Designing an antibody Fv against a DUF2551 protein

The target, a DUF2551 domain-containing protein from Archaeoglobales: MSVKDEGVKGEEVKESADVNPKVTKEIEVRLRKYLDRDKKKVRSALLRILLSGKKYTTDEIYEELKASGVDIKMRGVSAMVGLISARLGIVKMELGNKNRYYLKKEYYDLVRRILEEYMIKAEKNED

The starting antibody: VH: EVQLEESGGGLVTPGGSLRLSCAASGYTISIYDSSWVRQTPEKRLEWVAFITQFRGATSYPDTVKGRFTISRDDAKNTLYLQMSSLQSEDTAMYYCTRFNLGTYDYWGRGTTLTVSS VL: QAVVTQESALTTSPGETVTLTCRSSTGAVEDGYTVNWVQEKPDHLFTGLIGAANRRLAGVPVRFSGSLIGGKAALTITGAQTEDEAIYFCALYSRRTTVFGGGTKLTVL

Predicted complex (target, then binder):
Amino acid sequence: MSVKDEGVKGEEVKESADVNPKVTKEIEVRLRKYLDRDKKKVRSALLRILLSGKKYTTDEIYEELKASGVDIKMRGVSAMVGLISARLGIVKMELGNKNRYYLKKEYYDLVRRILEEYMIKAEKNED
Amino acid sequence: EVQLEESGGGLVTPGGSLRLSCAASGYTISIYDSSWVRQTPEKRLEWVAFITQFRGATSYPDTVKGRFTISRDDAKNTLYLQMSSLQSEDTAMYYCTRFNLGTYDYWGRGTTLTVSS
Amino acid sequence: QAVVTQESALTTSPGETVTLTCRSSTGAVEDGYTVNWVQEKPDHLFTGLIGAANRRLAGVPVRFSGSLIGGKAALTITGAQTEDEAIYFCALYSRRTTVFGGGTKLTVL
């Protein structure tokens, strides 16, 4: 599945994503709402893990979150990954013995921009 | 605008201790990850300490684990590297660097540590 | 622990295209690593060039590009300039750890 712009060479064909600007803006709105409620910086920590580009099982995500200092239980990780996969539209799941999750390539730049904005916003709101 | 300035390097005898400082300006140090990287006299780069944004979880290579401690003072916007049990192979130029979402984007000019008897 | 290997030295001329490579002893670089490229100019001036294998950092000239090719990371300078004479390090990041390559001394004559 690809979208090609006639007469424009060199644009990267995105494997699983629609390059429709309206869809991208809808995803941005959902991502901002997701991060607006991130008081303990857990959601941002998950997104930082996914920005590595690696495919992760929920066990691996749990270990990465713990290593970054996040206090969370495995059940909480599973619930959070399930919700982001189902509702934000930025994550793919690859079936296997254990399912693996990864960020859709076409949304890396969007996620990086928004996440850095929220990192800076969190600074302004600290006591 | 973003600047990192290391200080506190010097000459130390083997077994000694020293604390390096890195003053960050142009950004709030706690909203990014931070790292110390050293360059040996042989011009090799070696990562020696990492501290995560916000919560400050730390990581070290085996070569310095137990001897080096990275820390951050958010009120002073300053990163530290406390070094103890120093050895001749710790001689290097030490750099603080900002780690932004998987990227070493800003580096200081470095401070020199010499461990010699 | 991975050993990260780069060419020790390369020579090019102004206007030429040159490619520096970076490989890991543990396998393909894209498997488990986030790749950085860093430039060292005289008097210990370190500047980040490329992050996440292909993301040019702010202020880095467009002639610098990063890629993943054949299990290696590559830094390409298209139309090298005399001020590009420097040492170039790749860095392989994973899970709050980094291993640096030995650096490539680029000479522009």

The site is mostly helical, with charged residues such as Arg48, Glu64 and Glu116 alongside nonpolar Met119 and loops around Lys41 and Gly69. Antibody residues are marked VH or VL and numbered sequentially along each chain; unmarked residues are the target's. All structures and outcomes here are computed, not measured, so real binding may differ.

1. What do VH T52Q and N100H do to the starting design, where VH Thr52 grazes Ser68 and VH Asn100 grazes Arg112, Glu116 and Met119? Predicted binding is reduced. VH Gln52 hydrogen-bonds to Ser68 and VH His100 to Glu116, but the antibody shifts and loses contacts with Lys40, Lys41 and Met119, which may outweigh the gains.

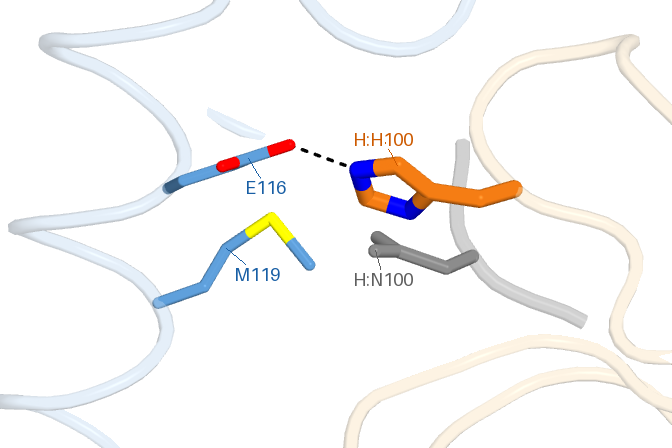
VH N100H near Glu116 and Met119, with the old side chain gray, the new one orange and target residues blue. Throughout, dashed lines are the polar contacts of just the one model drawn; the text follows the consensus of the predictions, so the two can differ.

2. VH Arg55 hydrogen-bonds to the backbone of Lys40 and Gly69, and VL Arg96 forms a salt bridge with Glu64. What follows from VH R55F with VL R96G? The pair is predicted to boost binding and becomes the running best. VL Gly96 makes no steady contact, while VH Phe55 lies against Lys41, Gly69 and Val70. A neutral ring plausibly suits this lysine-bearing pocket, though neither mutation is tested alone.

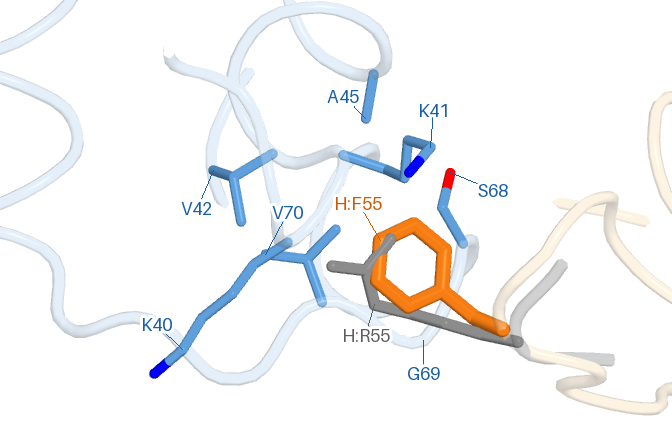
VH R55F among Lys40, Lys41, Gly69 and Val70.

3. How about VH D33Y and A57G, given that VH Asp33 pairs with Arg48 and VH Ala57 brushes Ala67 to Gly69? Predicted binding is sharply reduced. The model cannot place the antibody reliably, so the lost salt bridge is only a suspect.

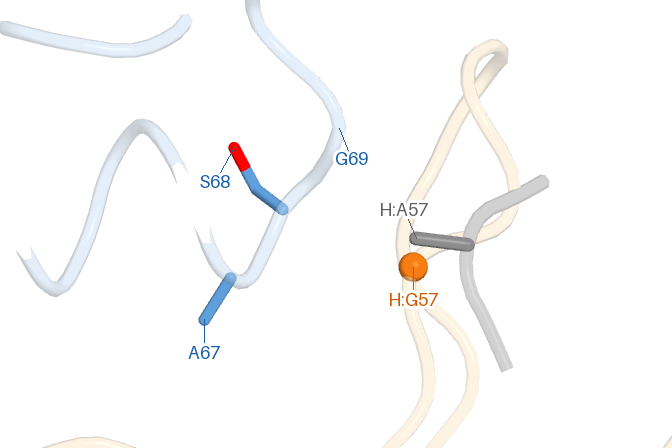
VH A57G beside Ala67, Ser68 and Gly69.

4. VL Ala52 has no steady partner, so what does VL A52L change? Predicted binding is essentially unchanged, and the running best stays. The leucine just reaches Leu51 and Arg112, probably too lightly to matter.

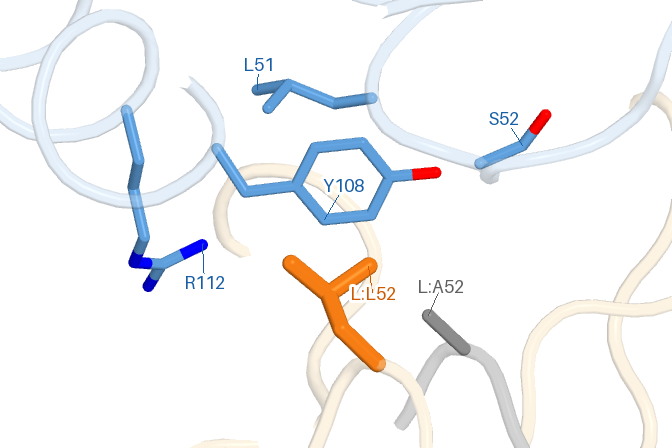
VL A52L near Leu51, Ser52, Tyr108 and Arg112.

5. VH Phe99 skims Arg48, and VL Arg95 rests against Glu64 and Ala67. Where do VH F99I and VL R95Y lead? They are predicted to diminish binding greatly. No dependable pose emerges, leaving no contacts to explain why.

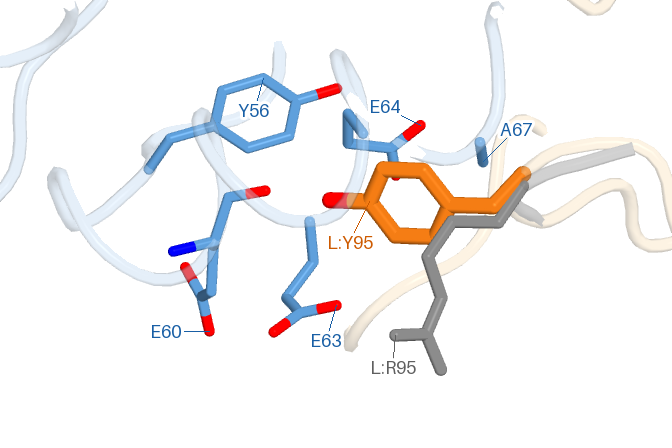
VL R95Y near Glu63, Glu64 and Ala67, with the variant laid onto the earlier design's pose.

6. And if VL R95D replaces that same arginine, while VH F50L replaces a ring at the edge of Arg48? Predicted binding is again much reduced, with no trustworthy pose. An aspartate might be repelled by Glu63 and Glu64, but the lost phenylalanine could also be responsible.

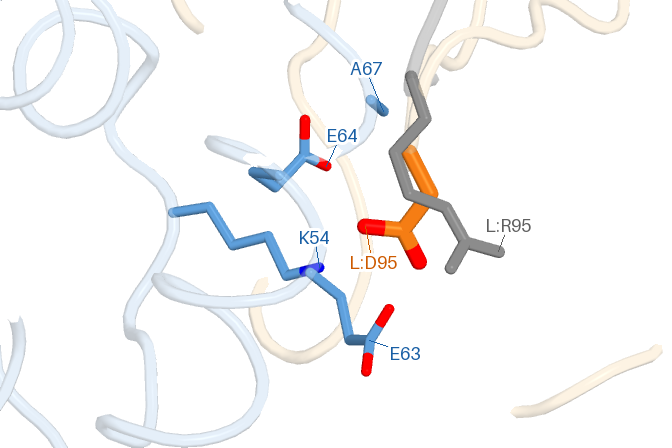
VL R95D near Lys54, Glu63, Glu64 and Ala67.

7. VH Gln53 hydrogen-bonds to Arg48, and VH Phe55 contacts Lys41, Gly69 and Val70. What comes of VH Q53P with F55R? This variant is predicted to diminish binding. The proline touches Arg48 and Met119 but offers no side-chain hydrogen bond. The arginine regains the Lys40 backbone yet leaves Lys41 and Val70. Either loss could be the cause.

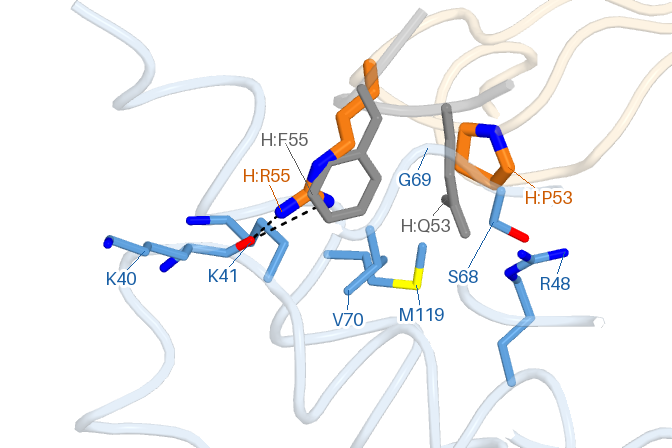
VH F55R and Q53P with Lys40, Lys41, Arg48, Gly69, Val70 and Met119.

8. What happens when VL E30W replaces a glutamate that has no lasting target contact? Predicted binding is reduced. The tryptophan only brushes Lys54, and the contacts do not explain the decline.

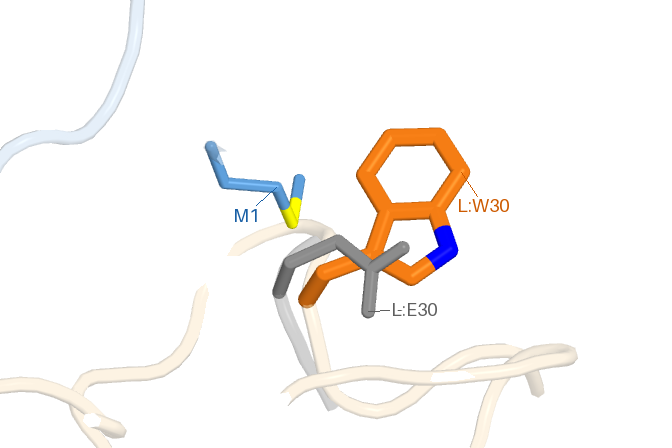
VL E30W with the target's Met1.

9. VH Leu101 nestles among Arg48, Arg112, Leu115, Glu116 and Met119. How does VH L101G fare? Predicted binding is about the same, and the running best is kept. Glycine only grazes Arg48 and Ser52, but the antibody resettles, with VH Ser30 hydrogen-bonding to Glu123 and the VH Ile31 backbone to Arg48. These bonds may compensate: a residue with many neighbours need not be indispensable.

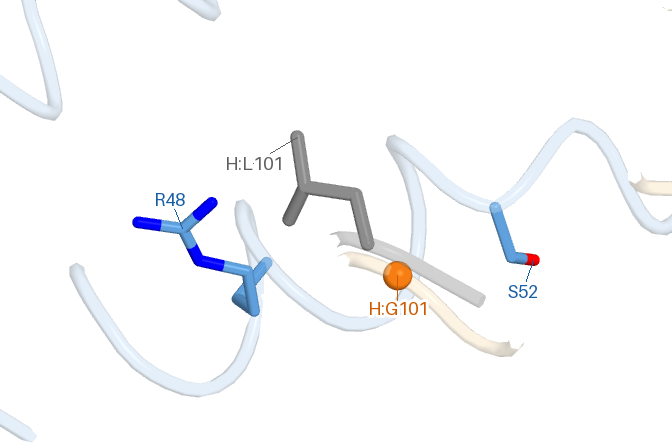
VH L101G near Arg48 and Ser52, with the old binder laid onto the new pose.

10. VL Arg55 sits against the like-charged Arg112, and VL Arg95 against Glu64 and Ala67. What is the effect of VL R55I and R95K? Together they are predicted to diminish binding. The isoleucine meets Tyr108, while the lysine only skims Glu63, Glu64 and Ala67. VH Leu101 also slips off Leu115 and Met119, so the shifted pose may cost more than removing the repulsion gains.

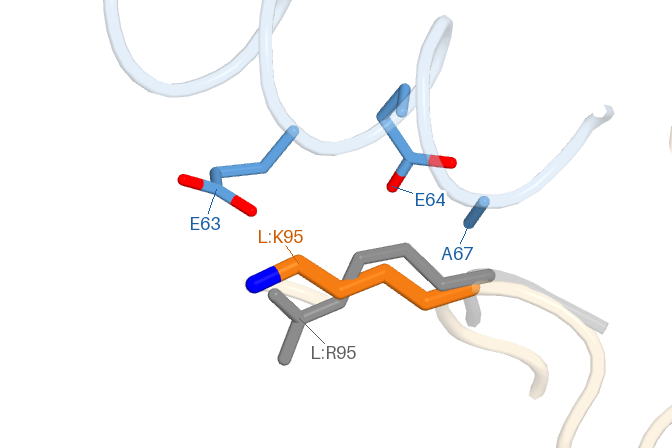
VL R95K beside Glu63, Glu64 and Ala67.

11. With VH Phe55 in its pocket and VL Thr34 lightly touching Ser52, what do VH F55V and VL T34D bring? Predicted binding is heavily reduced. The aspartate grazes Ser52 and Arg112, and the valine keeps only Gly69, while VH Phe54 loses Ala122. Valine may be too short to span the pocket.

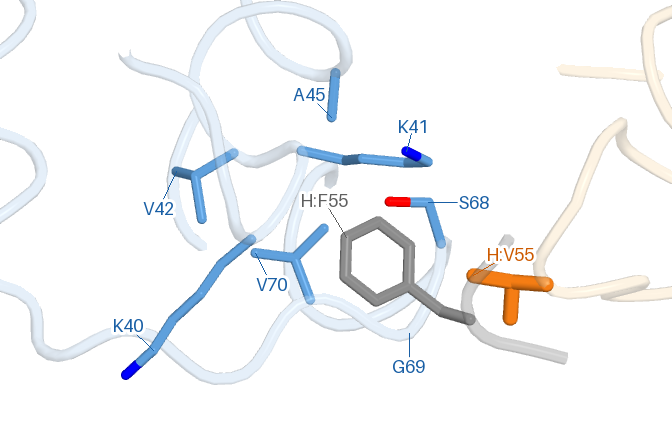
VH F55V among Lys40, Lys41, Gly69 and Val70.

12. VH Tyr32 leans on Met119, and VL Arg95 on Glu64 and Ala67. What about VH Y32R with VL R95S? Predicted binding is improved, making this the running best. VH Arg32 keeps Met119 and adds a salt bridge to Glu116, as its long stem and charged tip allow. VL Ser95 hydrogen-bonds to Glu64, and VL Arg55 moves away from Arg112. Any of these may contribute.

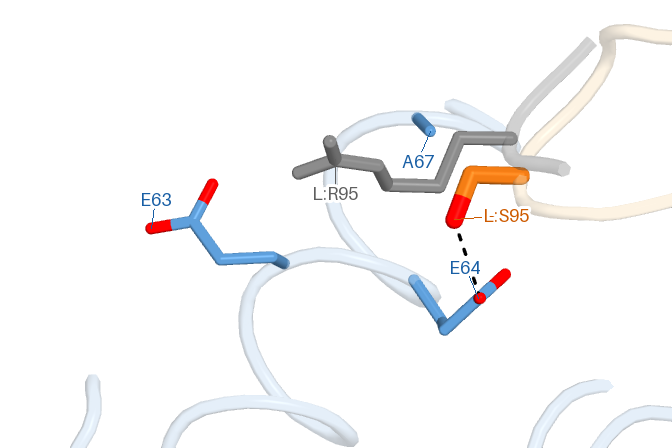
VL R95S beside Glu63, Glu64 and Ala67.

13. What if VH R32Y replaces the arginine at Glu116 and Met119, and VH F55N the ring at Lys41, Ser68, Gly69 and Val70? A large reduction in binding is predicted. The tyrosine hardly reaches Glu116, and the asparagine holds only Gly69, with a hydrogen bond to its backbone. Losing the salt bridge and the ring's packing together is the likely reason.

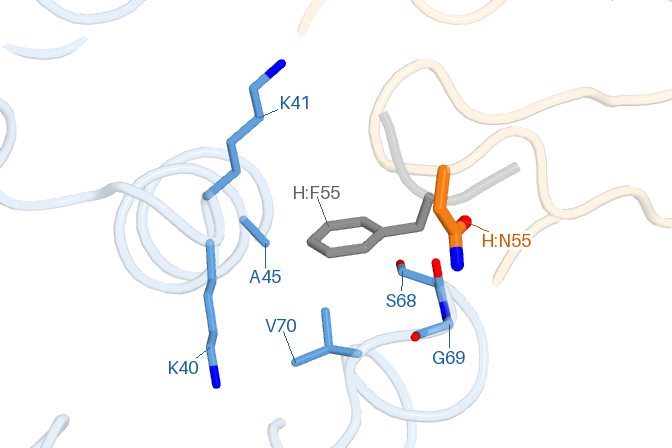
VH F55N among Lys41, Ser68, Gly69 and Val70.

14. What does VH D33Y do alone, in place of the aspartate paired with Arg48? It is predicted to diminish binding greatly. The tyrosine still hydrogen-bonds to Arg48 and lies against it, but the pose moves. A bulky neutral group apparently cannot stand in for the compact negative charge, which may also explain variant 3.

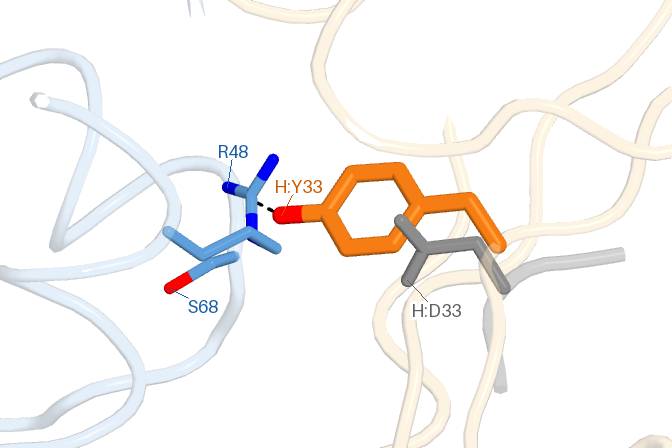
VH D33Y near Arg48 and Ser68.

15. VL Gly96 has no stable contact with the target. What does VL G96Y make of this position? Predicted binding is improved, and the variant becomes the running best. The tyrosine hydrogen-bonds to Arg48 and fits against Glu64, Ala67 and Ser68, while VL Tyr93 gains hydrogen bonds to Arg48 and Glu64. The ring seems to fill vacant space while giving Arg48 a polar partner.

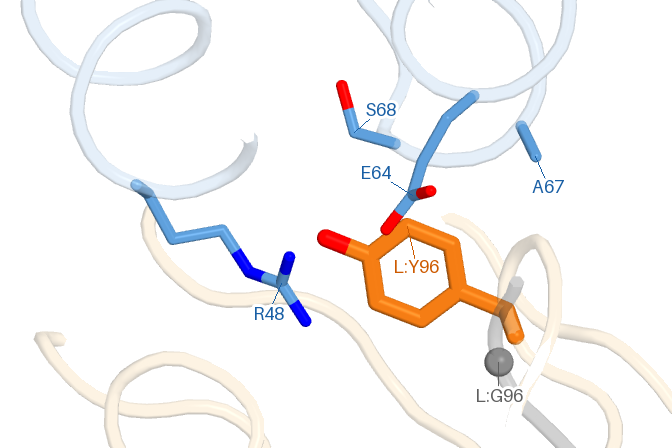
VL G96Y among Arg48, Glu64, Ala67 and Ser68.

16. VL Thr34 now contacts Ser52 and Lys54, and VL Tyr96 spans Arg48 to Ser68. How do VL T34D and Y96N compare? Predicted binding is about level, so the running best stands. The aspartate merely grazes Ser52, but the asparagine hydrogen-bonds to Arg48 and the Ala67 backbone, perhaps making up for the ring. That VL T34D is tolerated here points toward VH F55V as the trouble in variant 11.

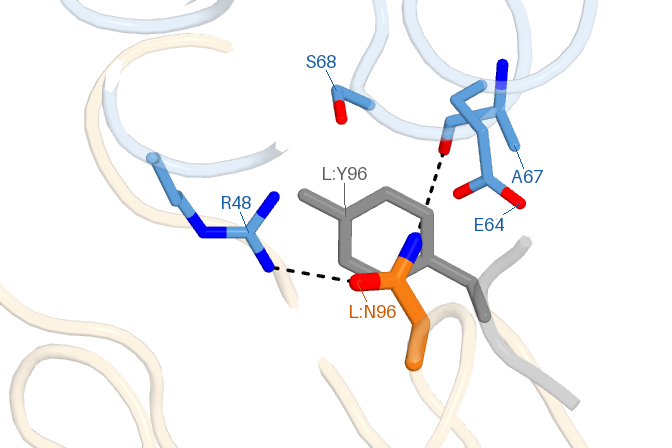
VL Y96N among Arg48, Glu64, Ala67 and Ser68.

17. VH Asn100 hydrogen-bonds to Glu116, and VL Ser95 touches Glu64. What results from VH N100A with VL S95N? Predicted binding is reduced. The alanine has no steady contact, and the asparagine only brushes Glu63, Glu64 and Ala67. The shifted pose also breaks the salt bridge from VH Asp33 to Arg48, probably adding to the cost.

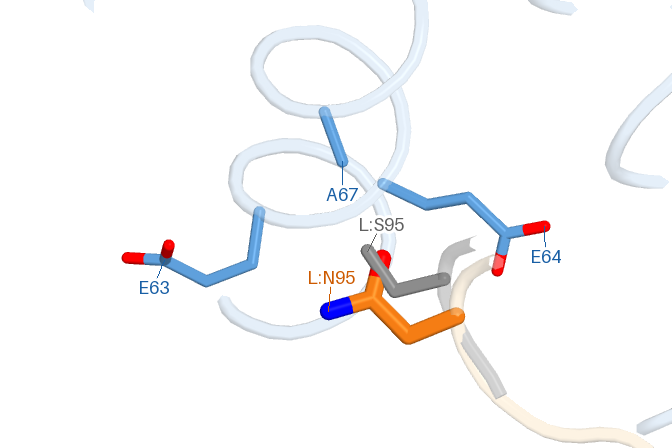
VL S95N beside Glu63, Glu64 and Ala67.

The best design overall is variant 15, carrying VH Y32R and R55F with VL R95S and R96Y. Its predicted binding is greatly improved over the start, and its interface is modelled with confidence.

Its sequence: VH: EVQLEESGGGLVTPGGSLRLSCAASGYTISIRDSSWVRQTPEKRLEWVAFITQFFGATSYPDTVKGRFTISRDDAKNTLYLQMSSLQSEDTAMYYCTRFNLGTYDYWGRGTTLTVSS VL: QAVVTQESALTTSPGETVTLTCRSSTGAVEDGYTVNWVQEKPDHLFTGLIGAANRRLAGVPVRFSGSLIGGKAALTITGAQTEDEAIYFCALYSSYTTVFGGGTKLTVL

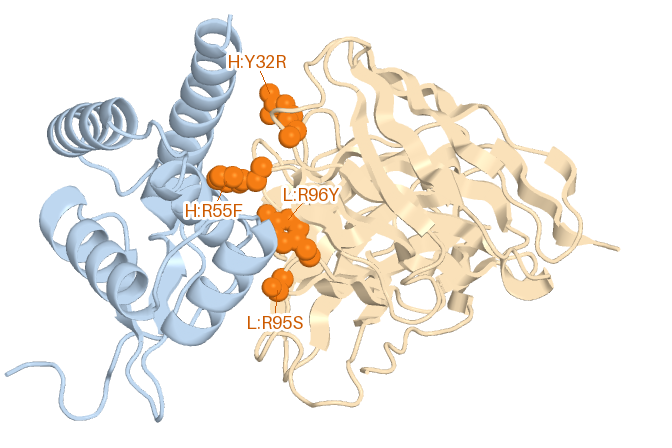
The final complex, target pale blue and antibody pale orange, with side chains that differ from the start as orange spheres.

So what does this target want? The predictions favor surrounding Arg48 with a negative charge from VH Asp33 and hydrogen-bond partners at VL 93 and 96. Tyrosine suits VL 96, and asparagine appears workable. These two preferences, aspartate at VH 33 and tyrosine over glycine at VL 96, rest on single mutations and are the best supported.

Paired mutations suggest an aromatic ring at VH 55 against Lys41, Gly69 and Val70, arginine at VH 32 and asparagine at VH 100 facing Glu116, and a small serine at VL 95 beside Glu64. VH Ile31 and Phe54 supply nonpolar packing around Met119, while VH 101 and VL 52 tolerate the changes tried.

The predictions argue against tyrosine at VH 33, tryptophan at VL 30 and, less directly, smaller or charged side chains at VH 55. They also counsel caution in replacing VH Phe50 or Phe99, and in accepting a new hydrogen bond that comes at the price of packing elsewhere.